# A minibinder for a bacterial plasmid maintenance system killer protein

The surface that concerns us on the bacterial plasmid maintenance system killer protein is largely helical, with contributions from loops and a strand. It offers a binder a mixture of basic, acidic and nonpolar side chains.

Target sequence: MTIRGFAREEVRRFFEAGAVPRRAGWASAAGVVARKLDLLDYAHALADLRSPPGNRLERMKGNLRGMHSIRVNDQWRVVFRWTEAGPVEVDVVDYH

Our starting minibinder, 80 residues long: DPEVRYYRLRLERLAAAADEVGGEGADFDSELFLPYYREIKRWLEENPDASAEELAAAFKSFVQGQLQHFKNVRAARRRR

Computed backbone of the complex, before any changes:
Amino acid sequence: MTIRGFAREEVRRFFEAGAVPRRAGWASAAGVVARKLDLLDYAHALADLRSPPGNRLERMKGNLRGMHSIRVNDQWRVVFRWTEAGPVEVDVVDYH
Amino acid sequence: DPEVRYYRLRLERLAAAADEVGGEGADFDSELFLPYYREIKRWLEENPDASAEELAAAFKSFVQGQLQHFKNVRAARRRR
């Protein structure tokens, strides 16, 4: 399922054009972020994102209720809302 | 060509993981996918003039293969 939308333009620009946001706290993990976004873009169903297990696919709570995340590292996660048309509201968030 | 640049960028980012295993920024499962990252790196070296269609097909094949591989391993474990 192709990613259908991003919550933050800098993440979209990074995914589509490779421009690492200089002020992003995840800049040192940009390689992992790119690979997690690629997995999200090609997943056929939400359950596919349990692979690999290091994704730690998680249903979010609180202010991110209705969203899911996959792990980048101990500090950063890719968050998204899963829809029938594909992932939307894709972002990279500090979640430690 | 924008499409060539786009898919080459995505493949190059996957191939870079072959050099990142065990380092800062590596994901937990880098060793699981290491053969795929090395194959992508080799494919890029062997195909410097690949068309946008060839690059897109290669990208889909490598990413879909990674996802399917883990699903197969997980399904086998569940039956044991």
């Amino acid at each position: 399922m192709t990613i259908r939308g991003f919550a933050r333009e800098e993440v979209r620009r990074f995914f589509e054009a490779g421009a690492v946001p200089r002020r992003a706290g995840w800049a040192s993990a940009a390689g992992v972020v790119a690979r997690k976004l690629d997995l999200l873009d090609y997943a056929h169903a939400l359950a596919d994102l349990r692979s690999p297990p290091g994704n730690r696919l998680e249903r979010m709570k609180g202010n991110l209720r209705g969203m899911h995340s996959i792990r980048v590292n101990d500090q950063w996660r890719v968050v998204f809302r899963w829809t029938e048309a594909g992932p939307v509201e894709v972002d990279v968030v500090d979640y430690h | 060509d924008p499409e060539v640049r786009y898919y080459r960028l995505r493949l190059e980012r996957l191939a870079a993981a072959a050099d990142e295993v065990g380092g800062e920024g590596a994901d937990f499962d880098s060793e699981l996918f290491l053969p795929y990252y090395r194959e992508i790196k080799r494919w890029l070296e062997e195909n410097p003039d690949a068309s946008a269609e060839e690059l897109a097909a290669a990208f889909k094949s490598f990413v879909q293969g990674q996802l399917q591989h883990f699903k197969n391993v997980r399904a086998a474990r569940r039956r044991r």

All structures here are predicted, and every verdict on binding is computed from them rather than measured. Each candidate makes one mutation in the baseline, the best design so far, and is compared with it.

## D29Q

What happens when the binder's loop residue Asp29 becomes a neutral glutamine? Computed binding goes down. Neither design docks reliably, so contacts cannot tell us why.

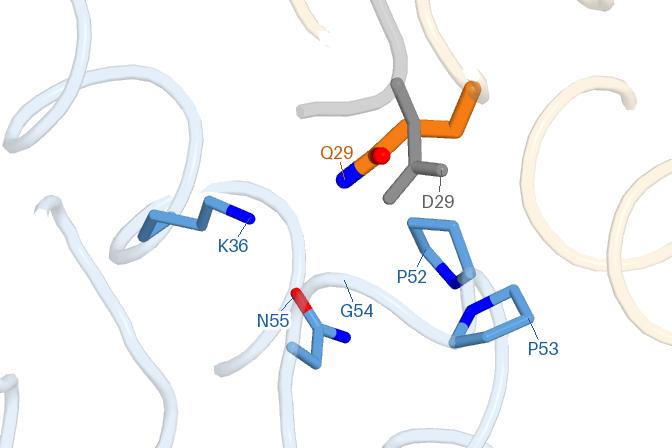
D29Q, with the old side chain gray, the new one orange, and target residues, including Lys36, Pro52 and Gly54, blue. The close-ups each come from a single predicted structure, whose polar contacts are dashed; the text goes by what most predictions agree on, which may be fewer bonds.

## L67S

How does a small, polar serine fare in place of Leu67 in the binder's third helix? It is predicted to be deleterious. Both poses are uncertain, leaving the cause open.

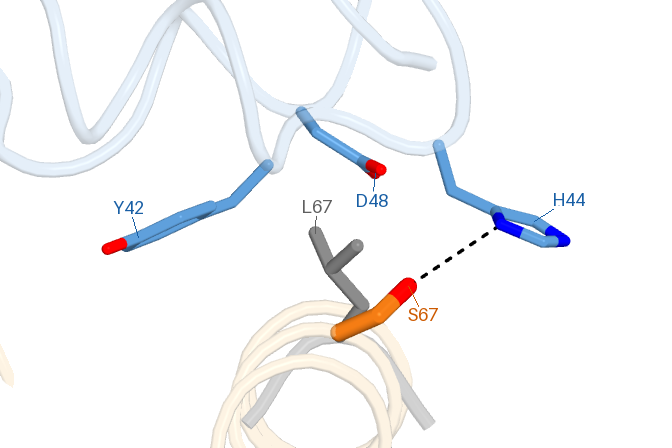
L67S near target Tyr42, His44 and Asp48, with the old binder overlaid on the new pose.

## F70R

Suppose Phe70, in the same helix, becomes a charged arginine? The modelled interaction gets weaker, again without a trustworthy pose to interpret.

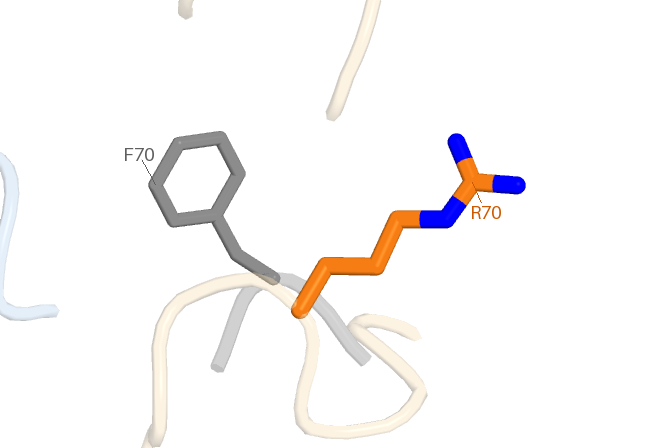
F70R, with the old binder overlaid on the new pose and no target residue close enough to draw.

## F70W

What about a larger aromatic there? Tryptophan is predicted to be roughly neutral, so the baseline stands. It rests against target Ser51, Pro52 and Pro53, but these contacts bring no clear advantage.

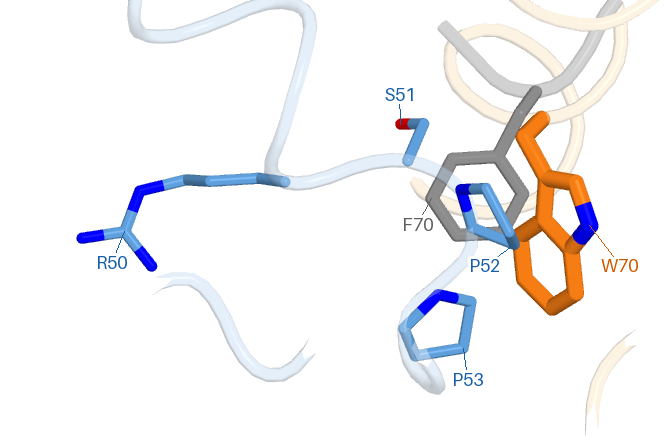
F70W beside target Ser51, Pro52 and Pro53.

## F70A

And if we trim that side chain to a methyl group? Computed binding goes up sharply, and this candidate becomes the baseline. Where the Phe70 design has no reliable placement, Ala70 sits against target Ser51 and Pro52. A small residue may let the helix settle more comfortably against this proline-containing stretch.

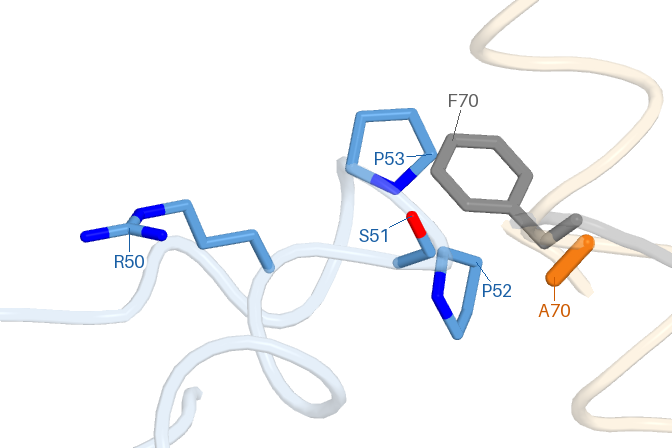
F70A beside target Ser51, Pro52 and Pro53.

## D27W

What does tryptophan do in place of the binder's loop residue Asp27? It is predicted to be severely damaging. Aspartate contacts target Val32, whereas the mutant cannot be placed with confidence. A bulky, uncharged ring probably suits the neighboring target Arg35 and Lys36 poorly.

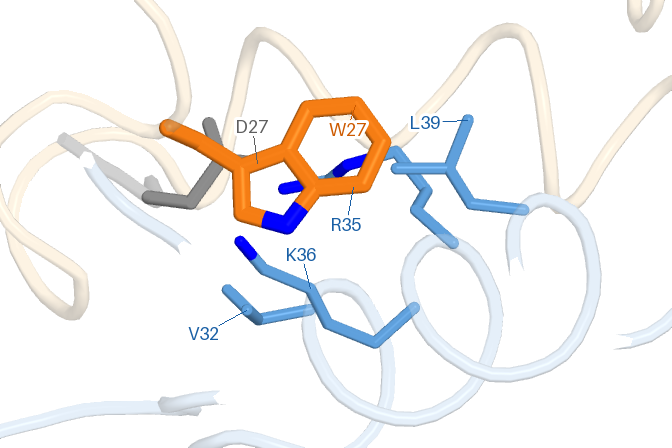
D27W overlaid on the earlier pose, near target Val32, Arg35 and Lys36.

## D29Y

How does the same loop respond to tyrosine at position 29? The modelled interaction gets much weaker. Binder Asp29 touches target Pro52 and hydrogen-bonds to the Gly54 backbone; with tyrosine, the docking becomes uncertain. The ring likely cannot reproduce that compact polar contact.

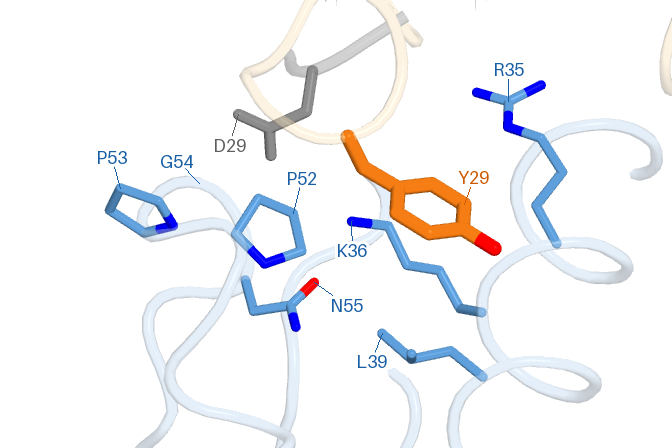
D29Y near target Lys36, Pro52 and Gly54.

## F28E

What if Phe28, between those aspartates, also becomes acidic? Glutamate is predicted to be beneficial and joins the baseline. Phenylalanine lies against target Gly54 and Arg71. Glutamate keeps the Gly54 contact and forms salt bridges with target Arg56 and Arg71. Charge pairing apparently outweighs losing both the ring and a contact between binder Phe59 and target Tyr42.

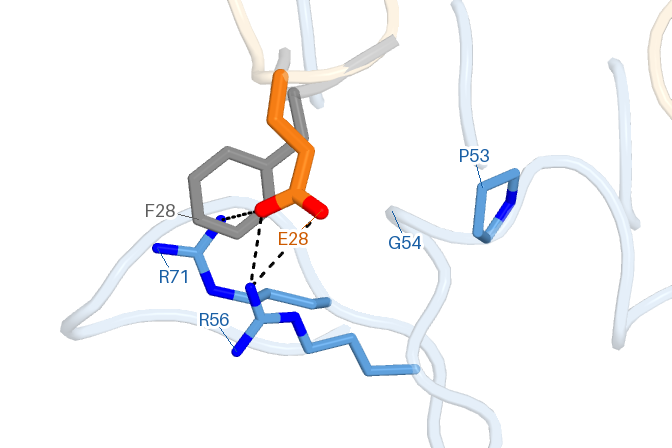
F28E with target Gly54, Arg56 and Arg71.

## F33V

What follows from shrinking Phe33, in the binder's second helix, to valine? Computed binding goes down steeply. The ring reaches target Pro52, while valine finds no lasting partner, suggesting that hydrophobicity needs reach here. The hydrogen bond from the binder's Gly25 backbone to target Arg35 also disappears.

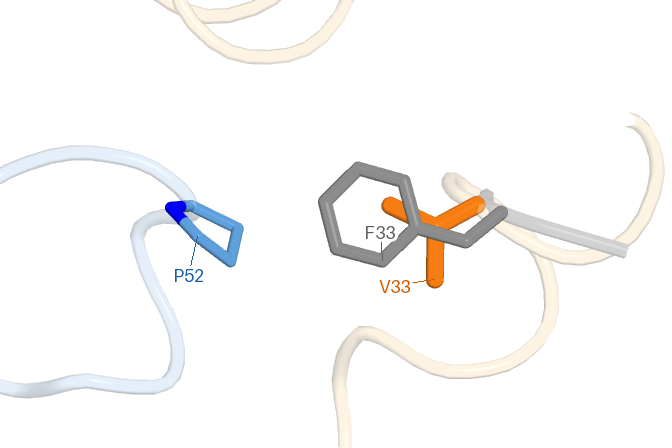
F33V beside target Pro52.

## E28Y

How does tyrosine compare with the binder's new Glu28? The modelled interaction gets weaker. Tyrosine leans on target Arg71 and hydrogen-bonds to it and Asp74, but gives up the salt bridges to Arg56 and Arg71. These arginines seem to prefer a negative charge to either aromatic tried.

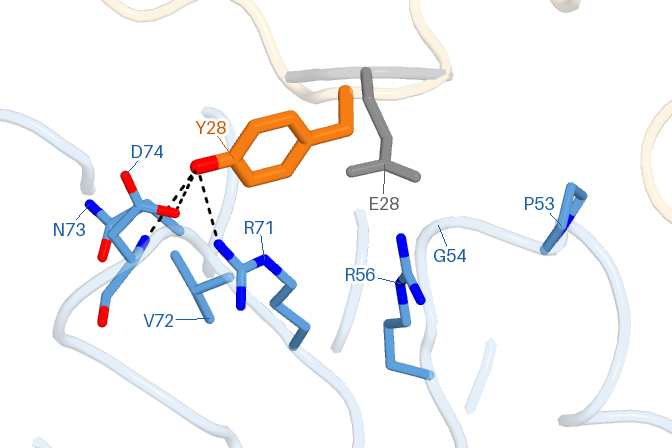
E28Y with target Arg56, Arg71 and Asp74.

## D29E

Does it matter if binder Asp29 keeps its charge but grows by one methylene? Glutamate is predicted to be strongly deleterious. It retains the baseline's salt bridge to target Lys36 and contact with Pro52, yet loses the hydrogen bond to the Gly54 backbone. Binder Gly25 and Asp27 lose contacts too, so the extra length may displace the loop.

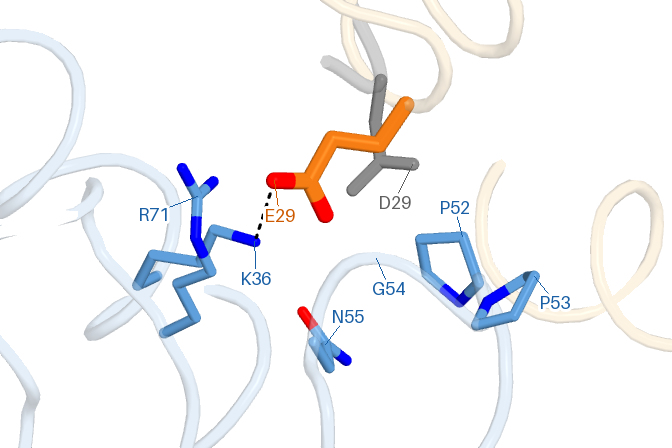
D29E with target Lys36, Pro52 and Gly54.

## R10K

What about exchanging positive side chains, with lysine for Arg10 in the binder's first helix? Computed binding goes down. Arginine touches target Phe15 and bridges to Asp38 and Asp41; lysine keeps only the Asp38 bridge, and neighboring contacts rearrange. Arginine's broad guanidinium group probably spans the acids better.

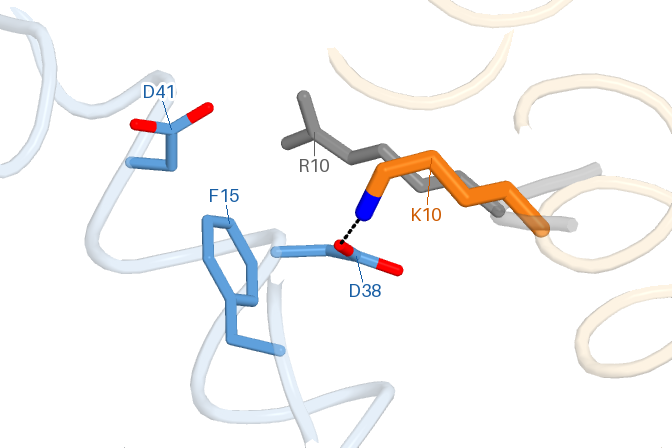
R10K with target Phe15, Asp38 and Asp41.

## Q66M

What comes of replacing Gln66, in the binder's third helix, with methionine? The modelled interaction gets much stronger, giving us a new baseline. Neither residue consistently touches the target, and binder Asp27 loses its salt bridge to target Lys36, so the contacts do not explain the gain. Better packing within the binder is one possibility.

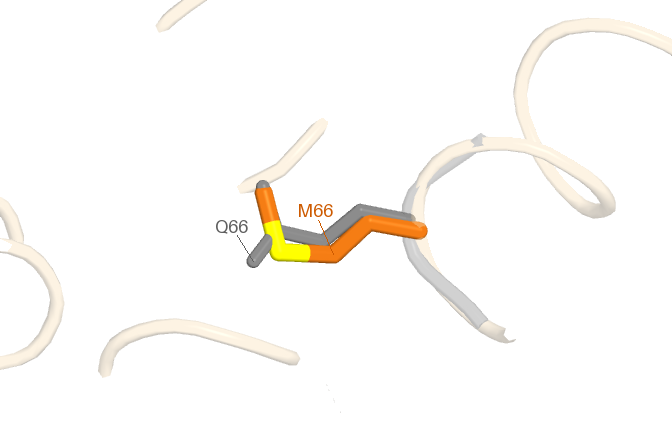
Q66M, with no target residue near enough to show.

## R74E

Suppose we reverse the charge at Arg74, farther along that helix? Glutamate is predicted to be advantageous, and we keep it. Arginine only grazes target Ser51, while glutamate hydrogen-bonds to it and rests on Pro53. This closer engagement seems to outweigh losses elsewhere, including binder Lys71's salt bridge to target Asp48.

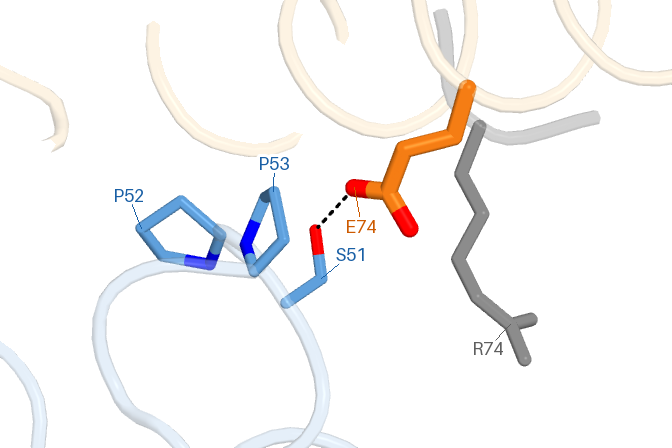
R74E beside target Ser51, Pro52 and Pro53.

## F33W

What does a larger ring do at binder position 33? Computed binding goes down. Tryptophan preserves phenylalanine's contact with target Pro52 and adds Leu39, but binder Asp29 loses its salt bridge to target Lys36. The added bulk may disturb the adjacent loop.

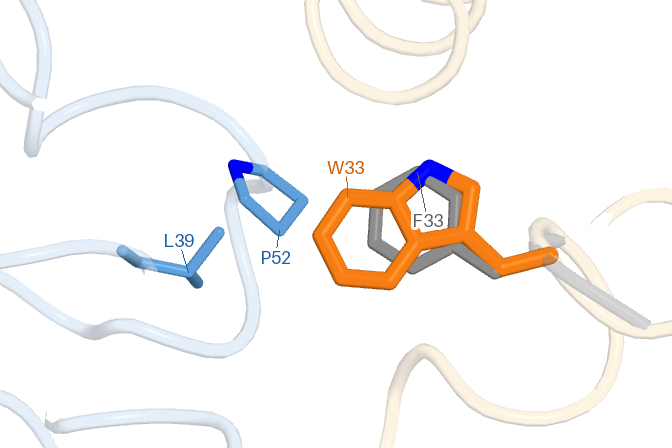
F33W with target Leu39 and Pro52.

## R10A

How does the binder fare with alanine in place of Arg10? The mutation is predicted to be highly damaging. Alanine only brushes target Asp38, forfeiting the salt bridges to Asp38 and Asp41 and the Phe15 contact. Binder Arg13 and Tyr6 take up those acids, apparently without making up the difference.

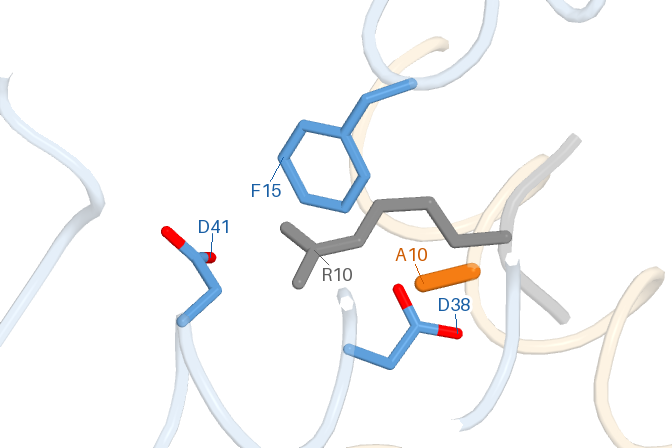
R10A with target Phe15, Asp38 and Asp41.

## D29I

What if binder Asp29 becomes a branched, nonpolar isoleucine? The modelled interaction gets far weaker. Isoleucine touches target Arg35, Lys36 and Pro52, but its side chain can supply neither the Lys36 salt bridge nor the hydrogen bond to Gly54. Taken together, the candidates at this position suggest that both aspartate's charge and its short length matter.

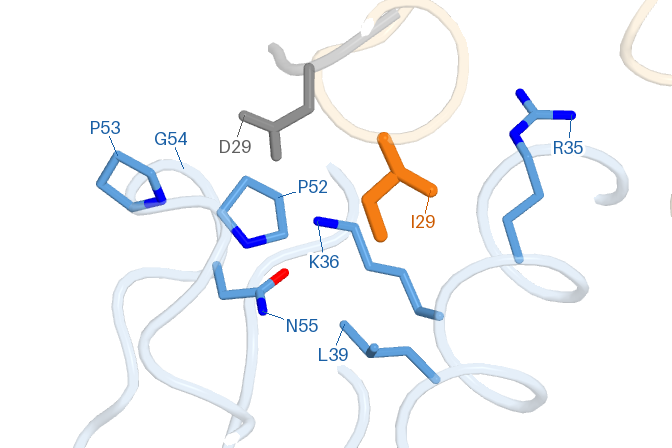
D29I among target Arg35, Lys36, Pro52 and Gly54.

## V63R

What happens with arginine instead of Val63 in the binder's third helix? Computed binding goes down a long way. Valine contacts target Tyr42; arginine adds Leu39 and a salt bridge to Asp38, while binder Leu67 loses its hold on target Leu39. The added contacts would not lead us to expect this result, but crowding or partial burial of a charge could be costly.

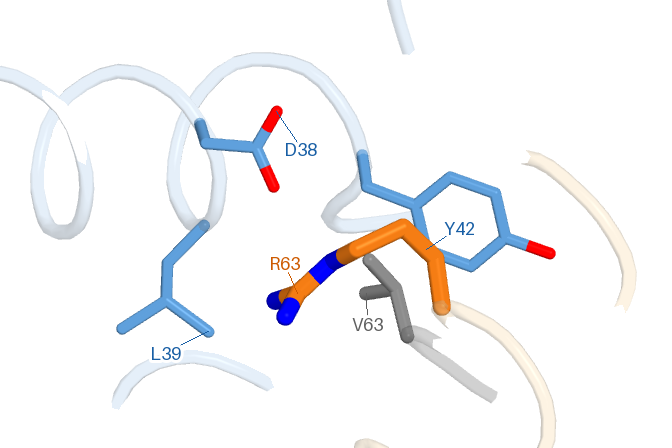
V63R with target Asp38, Leu39 and Tyr42.

## The design with F28E+Q66M+F70A+R74E

The best candidate overall carries F28E+Q66M+F70A+R74E. Its computed binding is far stronger than the starting design's, and its interface is predicted with confidence.

Its sequence: DPEVRYYRLRLERLAAAADEVGGEGADEDSELFLPYYREIKRWLEENPDASAEELAAAFKSFVQGMLQHAKNVEAARRRR

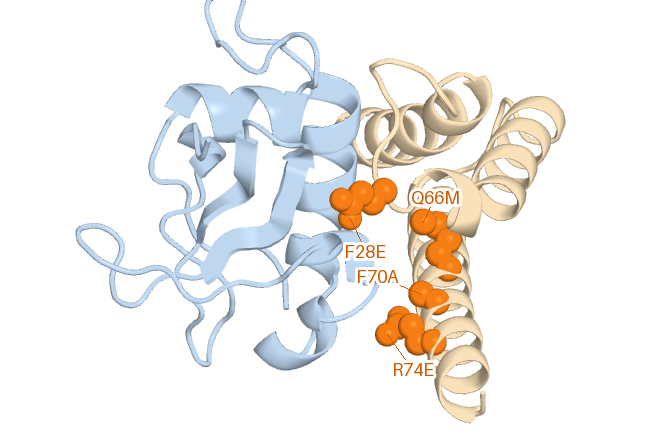
The whole complex, with the target pale blue, the binder pale orange and the F28E+Q66M+F70A+R74E side chains as orange spheres.

## What does this target want from a binder?

The predictions favor charges matched to each patch. In the binder's first helix, Arg10 pairs with target Asp38 and Asp41, supported by binder Arg13, which hydrogen-bonds to the target backbone at Phe14 and Phe15. The binder's loop does best when acidic: Asp27 meets target Arg35, Glu28 meets target Arg56 and Arg71, and Asp29 meets target Lys36 and the Gly54 backbone.

Around target Ser51, Pro52 and Pro53, the models prefer a binder with phenylalanine at 33, a small alanine at 70 and a hydrogen-bonding glutamate at 74. Nonpolar Val63 and Leu67 on the binder cover the target's Leu39 and Tyr42 patch, and methionine is favored at binder position 66 despite lacking a steady partner on the target.

The predictions argue against aromatics at binder positions 27 to 29, arginine at 63 or 70, serine at 67, and a smaller or larger residue at 33. Even preserving charge, as in R10K and D29E, can lower computed binding, and so can adding contacts when existing ones are lost in the exchange.